Antibody variants against the TrkA RCK domain

The target is the N-terminal RCK domain of the Trk system potassium uptake protein TrkA from Halomonas elongata.

Target sequence: FRRVVIVGGGNIGERLAEHLEHSHQVKIVEHNLERCTQLSERLDRTVVLHGSATSKRLLEEENIEDCDIFCALTNDDEVNIMSSMLAKRMGAKKVLTLINNAAYVDLVQGGEIDIAI

Starting antibody Fv, numbered sequentially along each chain: VH: QVQLVQSGAEVKKPGASVKVSCKASGYTFTDYSINWVRQATGQGLEWMGWMFPNSGYIGYAQKFQGRVTMTRNTSISTAYMELSSLRSEDTAVYYCARFPVFPYPGVSDSAYVWGQGTTVTVSS VL: QSVLTQPPSVSAAPGQKVTISCSGSSSNIGSFDVYWYQQLPGTAPKLLIYSNSKRASGIPDRFSGSKSGTSATLGITGLQTGDEADYYCGTFDLDLDVTVVFGGGTKLTVL

Folding the sequences together gives this model.
């Protein structure tokens, strides 16, 4: 139906998946294995992937070019920006990026990434 | 001032491991990635990978995947790089370095910092 | 083999000018800012230029940087014997995984 990929299984990512998982096809990419286990136990329909969102191979395996929305929601602005740029270069339809440091906002608003949070 | 101070020189035998430390000061350790770069004598700079201290996210250069482990202790603002299964061709100076992932307004030269280097010698 | 291509060496007489090129692609120089390092023998790399053309603190204005398309250039005028060093360009690359890439380095000789 609608395919959503979330990078980062922290509080924001988990809450978003909880909201969307019954109406969308939701996947979370989380690098921490213990957190992946917790997410799998707490979420109902969300697919939890252990891996790196800056890995082109992982994003190819998950068919990121068919992704309707890519959301980068980790605690690290640098990881969020990098994974968002990779996903956009690979053909994700819409990319949403969490930015915690205001210094990065102008970079995002320069047109490489669709929306700053 | 922003500083990265590395542990001292190491001499190792083939097959051993080495762990180099990199203590940061003068900035909020969790705000920026730490890169590891090495340089053998007479050779260029070789990026080994990066570690993002806040999340613990790590990206290794493919050449070192499986042999390198990058960790940190945020309570003492220290990053670590461990290289295992050492060979003679791993003899090099190993640097930790900070440089911004992306340029942003207000970035200054203080964002670009290198440690003093740690010489690792692998000999039988 | 480096993703970023630099000439292996350049030379010129004291007082003259040299340029050092750094050639890349759309996945690196075409997408990201370029920085330049000077490395004197036995020392860590020292930042010369960041954000394509901004000089680091304490770097004289005879050092300059520029970027056009997928190439970057370091310019040094008024060459001095103390400028003999290796020079590296660096940036990010998105072609495979997100990585940091350096040029192979250029050895500057002042004759």
């Amino acid at each position: 139906f609608r395919r959503v990929v979330i990078v980062g299984g922290g509080n924001i990512g988990e809450r978003l998946a909880e909201h969307l998982e019954h109406s969308h096809q939701v996947k979370i990419v989380e690098h921490n294995l213990e957190r992946c286990t917790q997410l799998s136990e707490r979420l109902d329909r969300t697919v939890v992937l252990h891996g790196s969102a800056t890995s082109k191979r992982l994003l190819e395996e998950e068919n990121i070019e068919d992704c309707d929305i890519f959301c980068a929601l980790t605690n690290d602005d640098e990881v969020n920006i990098m994974s968002s740029m990779l996903a956009k270069r690979m053909g994700a339809k819409k990319v949403l990026t969490l930015i915690n440091n205001a210094a990065y906002v102008d970079l995002v608003q320069g047109g490489e990434i669709d929306i700053a949070i | 001032q922003v500083q990265l101070v590395q542990s001292g020189a190491e001499v190792k035998k083939p097959g051993a491991s080495v762990k180099v430390s990199c203590k940061a000061s003068g900035y909020t350790f969790t705000d920026y990635s730490i890169n590891w770069v090495r340089q053998a004598t007479g050779q260029g700079l070789e990026w080994m990978g990066w570690m993002f201290p806040n999340s613990g996210y790590i990206g290794y250069a493919q050449k070192f995947q499986g042999r390198v482990t990058m960790t940190r202790n945020t309570s003492i603002s220290t990053a670590y790089m461990e290289l295992s299964s050492l060979r003679s061709e791993d003899t090099a100076v190993y640097y930790c370095a900070r440089f911004p992932v992306f340029p942003y307004p207000g970035v200054s030269d203080s964002a670009y910092v290198w440690g003093q280097g740690t010489t690792v010698t692998v000999s039988s | 083999q480096s993703v970023l291509t630099q000439p292996p060496s350049v030379s010129a007489a004291p007082g003259q000018k040299v340029t050092i090129s750094c050639s890349g692609s759309s996945s690196n120089i075409g997408s990201f800012d370029v920085y330049w390092y000077q490395q004197l023998p036995g020392t860590a790399p020292k930042l010369l230029i960041y954000s394509n053309s901004k000089r680091a603190s304490g770097i004289p204005d005879r050092f300059s940087g520029s970027k056009s398309g997928t190439s970057a250039t370091l310019g040094i005028t008024g060459l001095q014997t103390g400028d003999e060093a290796d020079y590296y360009c660096g940036t990010f690359d998105l072609d495979l995984d997100v990585t940091v890439v350096f040029g192979g380095g250029t050895k500057l000789t002042v004759l």

All structures and outcomes here are computed predictions, not laboratory measurements.

1. Q: Heavy-chain F52, in CDR-H2, rests against target E78, V79 and M82. What does F to H at position 52 do?
A: By the model it probably impairs binding, so the starting design remains the reference, the best so far. Histidine hydrogen-bonds to target D76 and E78 but leaves V79 and M82. Those bonds may not repay the cost of burying a polar ring.

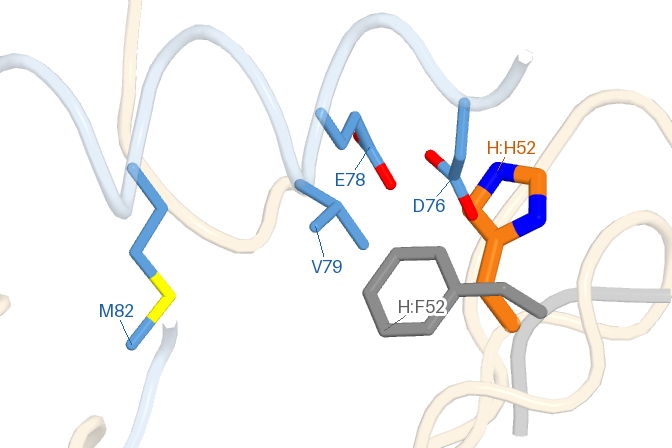
Heavy-chain F to H at position 52, with the old side chain gray, the new one orange, and target D76, E78, V79 and M82 blue. These views use one predicted model apiece and draw its polar contacts as dashes; a bond that most other predictions lack is treated as absent in the text.

2. Q: Light-chain D95, in CDR-L3, hydrogen-bonds through its backbone to target K56. What about D to S at position 95?
A: This mutant is predicted to bind more tightly and becomes the reference. Serine keeps the same backbone bond, so the contacts do not explain the gain.

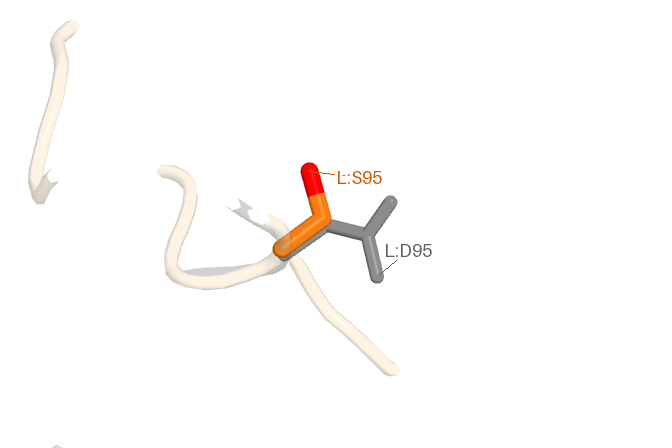
Light-chain D to S at position 95, with no target residue close enough to draw.

3. Q: Heavy-chain Y104, in CDR-H3, touches target Y104. Light-chain V98, in CDR-L3, meets target T54, M82 and L86. How do Y to P at position 104 and V to F at position 98 fare together?
A: The pair is predicted to be neutral and is not kept. Proline lies against target A103 and Y104, while phenylalanine retains T54 and M82 but loses L86.

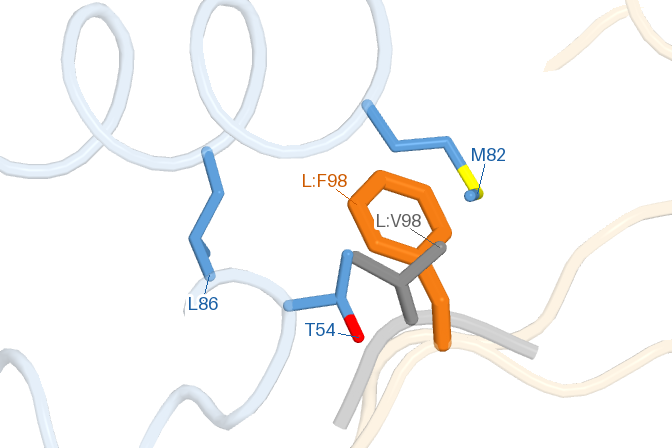
Light-chain V to F at position 98, with target T54, M82 and L86.

4. Q: Heavy-chain S55 hydrogen-bonds to target H31 and D76, and heavy-chain F102 contacts target I81 and M82. Light-chain S26 and S31 graze target R89. What follows from heavy-chain S to H at position 55 and F to E at 102, with light-chain S to Q at 26 and S to W at 31?
A: The mutant is far less likely to bind, by the model, and the reference stands. It cannot be placed reliably on the target. A charge on a hydrophobic patch or crowding at the serine sites could contribute, but no replacement can be singled out.

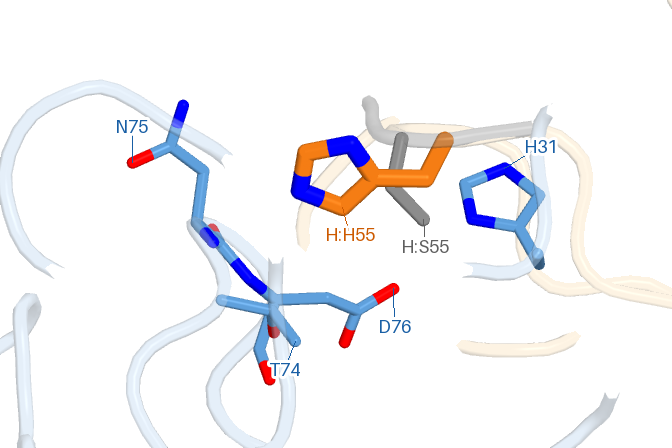
Heavy-chain S to H at position 55, with target H31, T74, N75 and D76.

5. Q: Light-chain V98 sits among target T54, M82 and L86, sharing a backbone hydrogen bond with T54. What does V to F at position 98 do alone?
A: It is predicted to be harmful and is dropped. The backbone bond survives, but the ring packs only against target M82, and light-chain D97 loses its bond to target K56. The site probably suits a compact side chain, and the proline in mutant 3 may offset this cost.

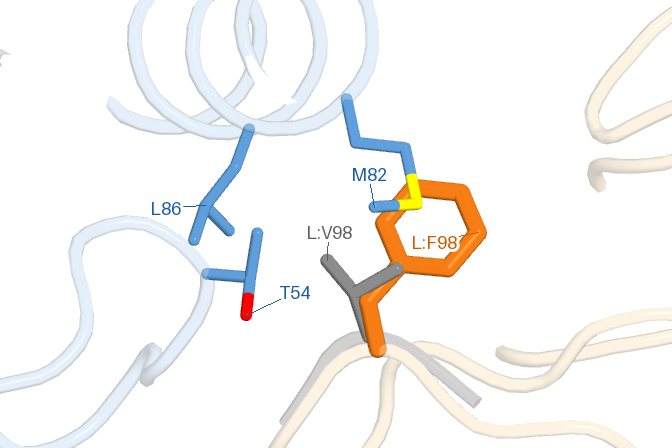
Light-chain V to F at position 98, beside target T54, M82 and L86.

6. Q: What if light-chain V to F at position 98, by target T54, M82 and L86, accompanies heavy-chain Y to R at position 104, where tyrosine touches target Y104?
A: The combination is predicted to bind more weakly than the reference, which stays. Arginine reaches target N101 and A103 and hydrogen-bonds to target Y104. Phenylalanine keeps only M82, losing even the backbone bond to T54, so poor fit there may again contribute.

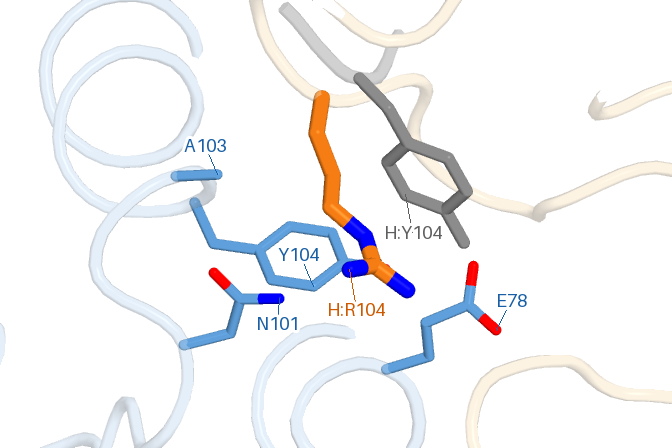
Heavy-chain Y to R at position 104, with target E78, N101, A103 and Y104.

7. Q: Light-chain L96, in CDR-L3, only brushes target K56 and L86. What comes of L to S at position 96?
A: The replacement is predicted to be harmless, but is not adopted here. Serine is just as marginal a contact, suggesting that this side chain contributes little to the interface.

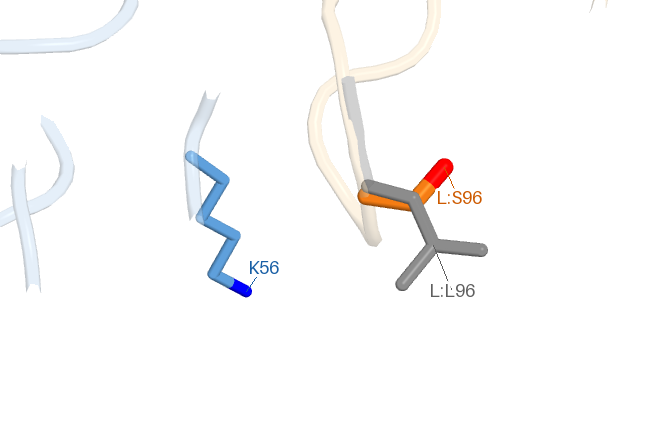
Light-chain L to S at position 96, near target K56.

8. Q: Heavy-chain Y104 leans on target Y104. What does Y to R at position 104 do by itself?
A: It is predicted to impair binding, leaving the reference unchanged. Arginine spreads across target N101, A103, Y104 and L107, but heavy-chain W50 and F52 both lose target M82. The wider reach may not compensate for lost hydrophobic packing elsewhere.

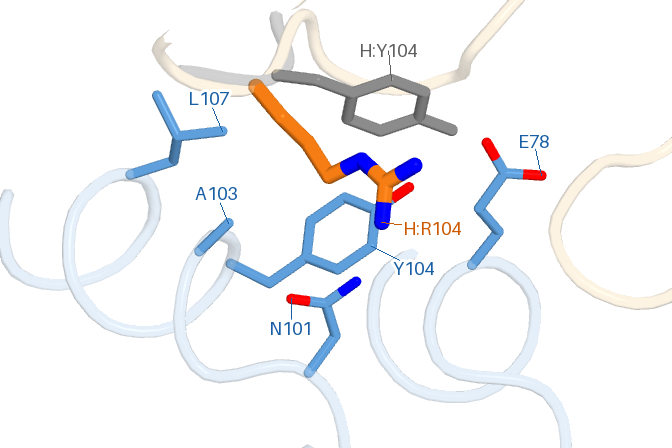
Heavy-chain Y to R at position 104, with target E78, N101, A103, Y104 and L107.

9. Q: In the reference, heavy-chain V101 has no consistent partner and heavy-chain Y104 touches target Y104. Light-chain F92 skims target M82, and light-chain L94 meets target M85 and R89. What about heavy-chain V to L at position 101 and Y to R at 104, with light-chain F to L at 92 and L to M at 94?
A: The set is predicted to be slightly beneficial, and all four enter the reference. Heavy-chain L101 packs against target E78 and M82, its backbone bonding to E78, while the arginine hydrogen-bonds to target Y104. Light-chain M94 adds target L86, and light-chain L92 makes no lasting contact. Longer nonpolar side chains may fit the target helix better, though the credit cannot be divided.

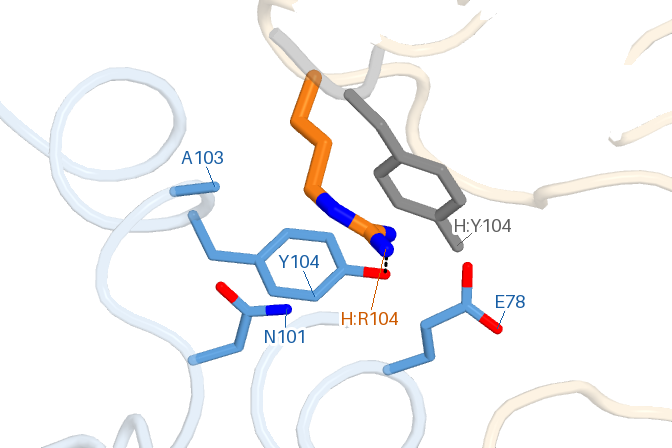
Heavy-chain Y to R at position 104, beside target E78, N101, A103 and Y104.

10. Q: Heavy-chain F102, in CDR-H3, now nestles among target E78, I81, M82, M85, Y104 and L107. How does F to Q at position 102 fare?
A: It is predicted to be deleterious, so phenylalanine stays. Glutamine retains target E78, I81 and Y104 and adds a backbone hydrogen bond, but gives up M82, M85 and L107. A polar amide probably covers this greasy surface less well than an aromatic ring.

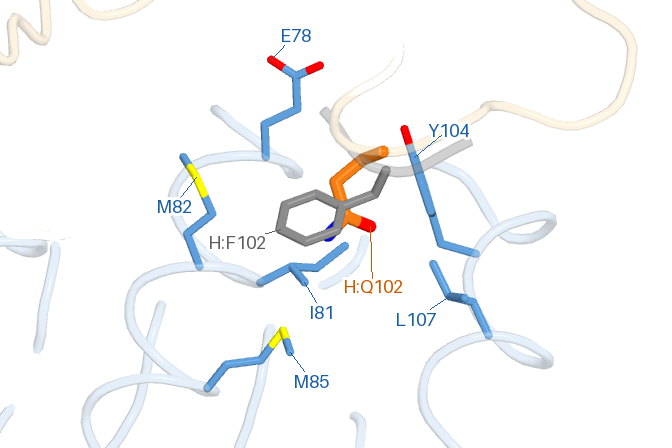
Heavy-chain F to Q at position 102, with target E78, I81, M82, M85, Y104 and L107.

11. Q: Heavy-chain W50 and F102 and light-chain V98 converge on target M82, while heavy-chain S55 bonds to target H31 and D76. What happens with heavy-chain W to M at position 50, S to H at 55 and F to H at 102, plus light-chain V to N at 98?
A: The mutant is predicted to bind far more weakly and is discarded. No trustworthy arrangement of the complex emerges. Reduced hydrophobic cover around M82 is a plausible cause, as is the histidine at 55 shared with mutant 4.

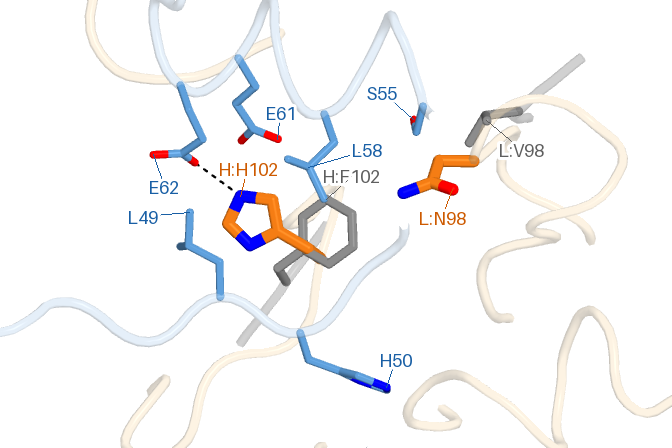
Heavy-chain F to H at position 102 and light-chain V to N at position 98, with the old binder laid onto the new pose near target L49, H50, S55, L58, E61 and E62.

12. Q: Heavy-chain Y57, in CDR-H2, lies against target H31, S52 and V79 and hydrogen-bonds to S52 and T54. Heavy-chain L101 contacts target E78 and M82. What do Y to Q at position 57 and L to A at 101 do?
A: They are predicted to be slightly harmful and are not kept. Glutamine holds target H31 and bonds to the backbone of A53, while alanine retains only M82. Both side chains are smaller, so they probably bury less surface.

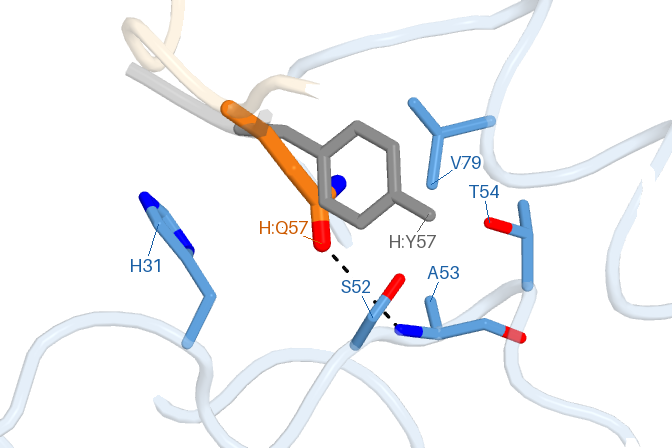
Heavy-chain Y to Q at position 57, with target H31, S52, A53, T54 and V79.

13. Q: Heavy-chain N54 grazes target N75 and D76, heavy-chain R104 engages target A103 and Y104, and light-chain S26 and S27 scarcely reach target R89. What about heavy-chain N to Q at position 54 and R to M at 104, with light-chain S to E at 26 and S to Q at 27?
A: The predicted effect is neutral, and the reference holds. Heavy-chain Q54 settles against target N75 and D76, and methionine keeps arginine's packing without its hydrogen bond. Light-chain E26 forms a salt bridge with target R89, and light-chain Q27 bonds to target K56. Such peripheral bonds may add little because water competes for them.

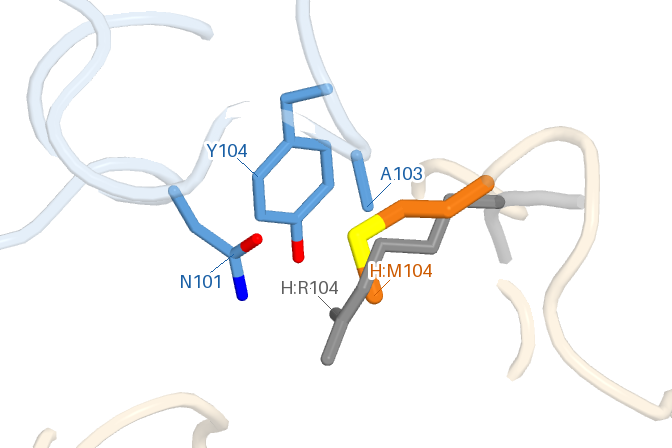
Heavy-chain R to M at position 104, with target N101, A103 and Y104.

14. Q: Heavy-chain S33 just reaches target E78, heavy-chain L101 and F102 cover the target helix around E78 and M82, and light-chain L96 brushes target K56 and L86. What results from heavy-chain S to N at position 33, L to Y at 101 and F to R at 102, with light-chain L to A at 96?
A: By the model, this mutant is less likely to bind, and it is set aside. Asparagine bonds to target E78, tyrosine reaches I81, M85 and E112, and alanine stays marginal. Arginine forms a salt bridge with target E112 and bonds to the backbone of L107, but loses phenylalanine's packing. That loss is a likely cause, consistent with mutant 10.

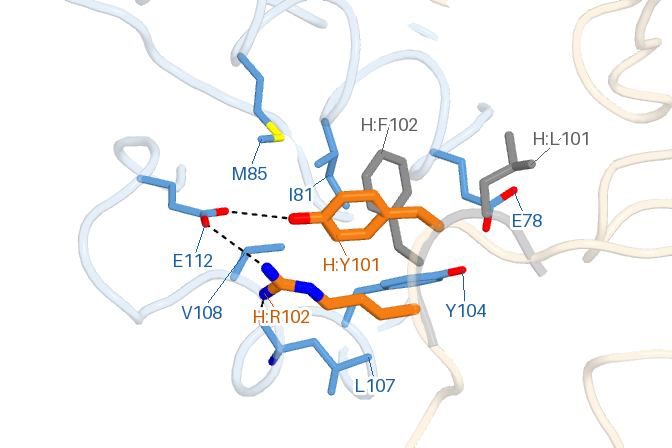
Heavy-chain F to R at position 102 and L to Y at position 101, with target E78, I81, M85, L107 and E112.

15. Q: Heavy-chain F52 now rests on target D76, V79 and M82, while light-chain L96 skims target K56 and L86. How do F to L at position 52 and L to S at position 96 fare?
A: Together they are predicted to improve binding slightly, giving a new reference. Leucine packs against target E78, heavy-chain W50 gains target T54, and serine remains peripheral. Since the serine alone is neutral in an earlier background, leucine is the likelier contributor, perhaps by letting its neighbours settle while, unlike histidine, staying nonpolar.

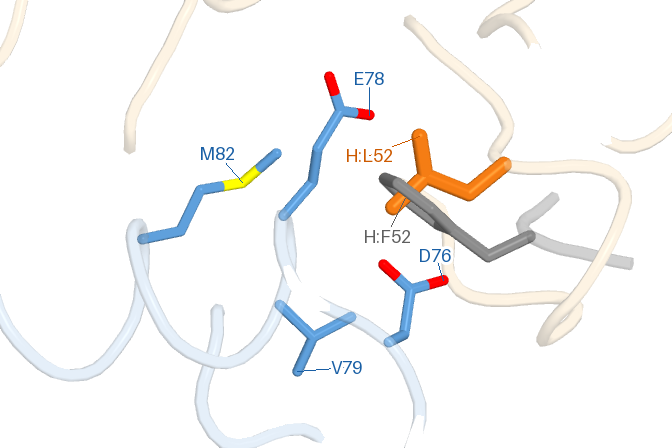
Heavy-chain F to L at position 52, with target D76, E78, V79 and M82.

The best design overall is mutant 15: VH: QVQLVQSGAEVKKPGASVKVSCKASGYTFTDYSINWVRQATGQGLEWMGWMLPNSGYIGYAQKFQGRVTMTRNTSISTAYMELSSLRSEDTAVYYCARFPLFPRPGVSDSAYVWGQGTTVTVSS VL: QSVLTQPPSVSAAPGQKVTISCSGSSSNIGSFDVYWYQQLPGTAPKLLIYSNSKRASGIPDRFSGSKSGTSATLGITGLQTGDEADYYCGTLDMSSDVTVVFGGGTKLTVL

It carries heavy-chain L52, L101 and R104 and light-chain L92, M94, S95 and S96. It is predicted to bind far more tightly than the start, with moderate confidence in the modelled interface.

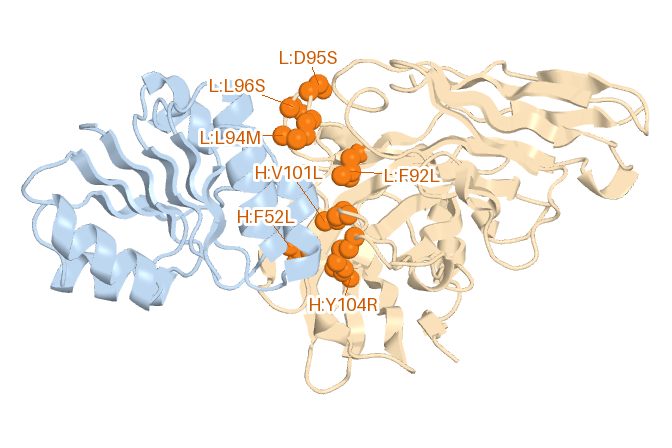
The whole final complex, with the target pale blue, the binder pale orange and side chains that differ from the start as orange spheres.

The predictions favor hydrophobic cover for target I81, M82, M85 and L86: aromatic side chains at heavy-chain 50 and 102, a compact valine at light-chain 98 and, with support only from combined replacements, leucines at heavy-chain 52 and 101 and methionine at light-chain 94. Beside this patch, they favor keeping the small heavy-chain S55, bonded to target H31 and D76, and heavy-chain Y57 against target H31 and V79. Serine is preferred to aspartate at light-chain 95, light-chain 96 is tolerant, and the choice at heavy-chain 104 depends on the other replacements.

They disfavor polar or charged residues at heavy-chain 102, a bulky ring at light-chain 98, and probably histidine at heavy-chain 52 or 55. In these models, extra hydrogen bonds and salt bridges do not make up for lost packing on the hydrophobic helix.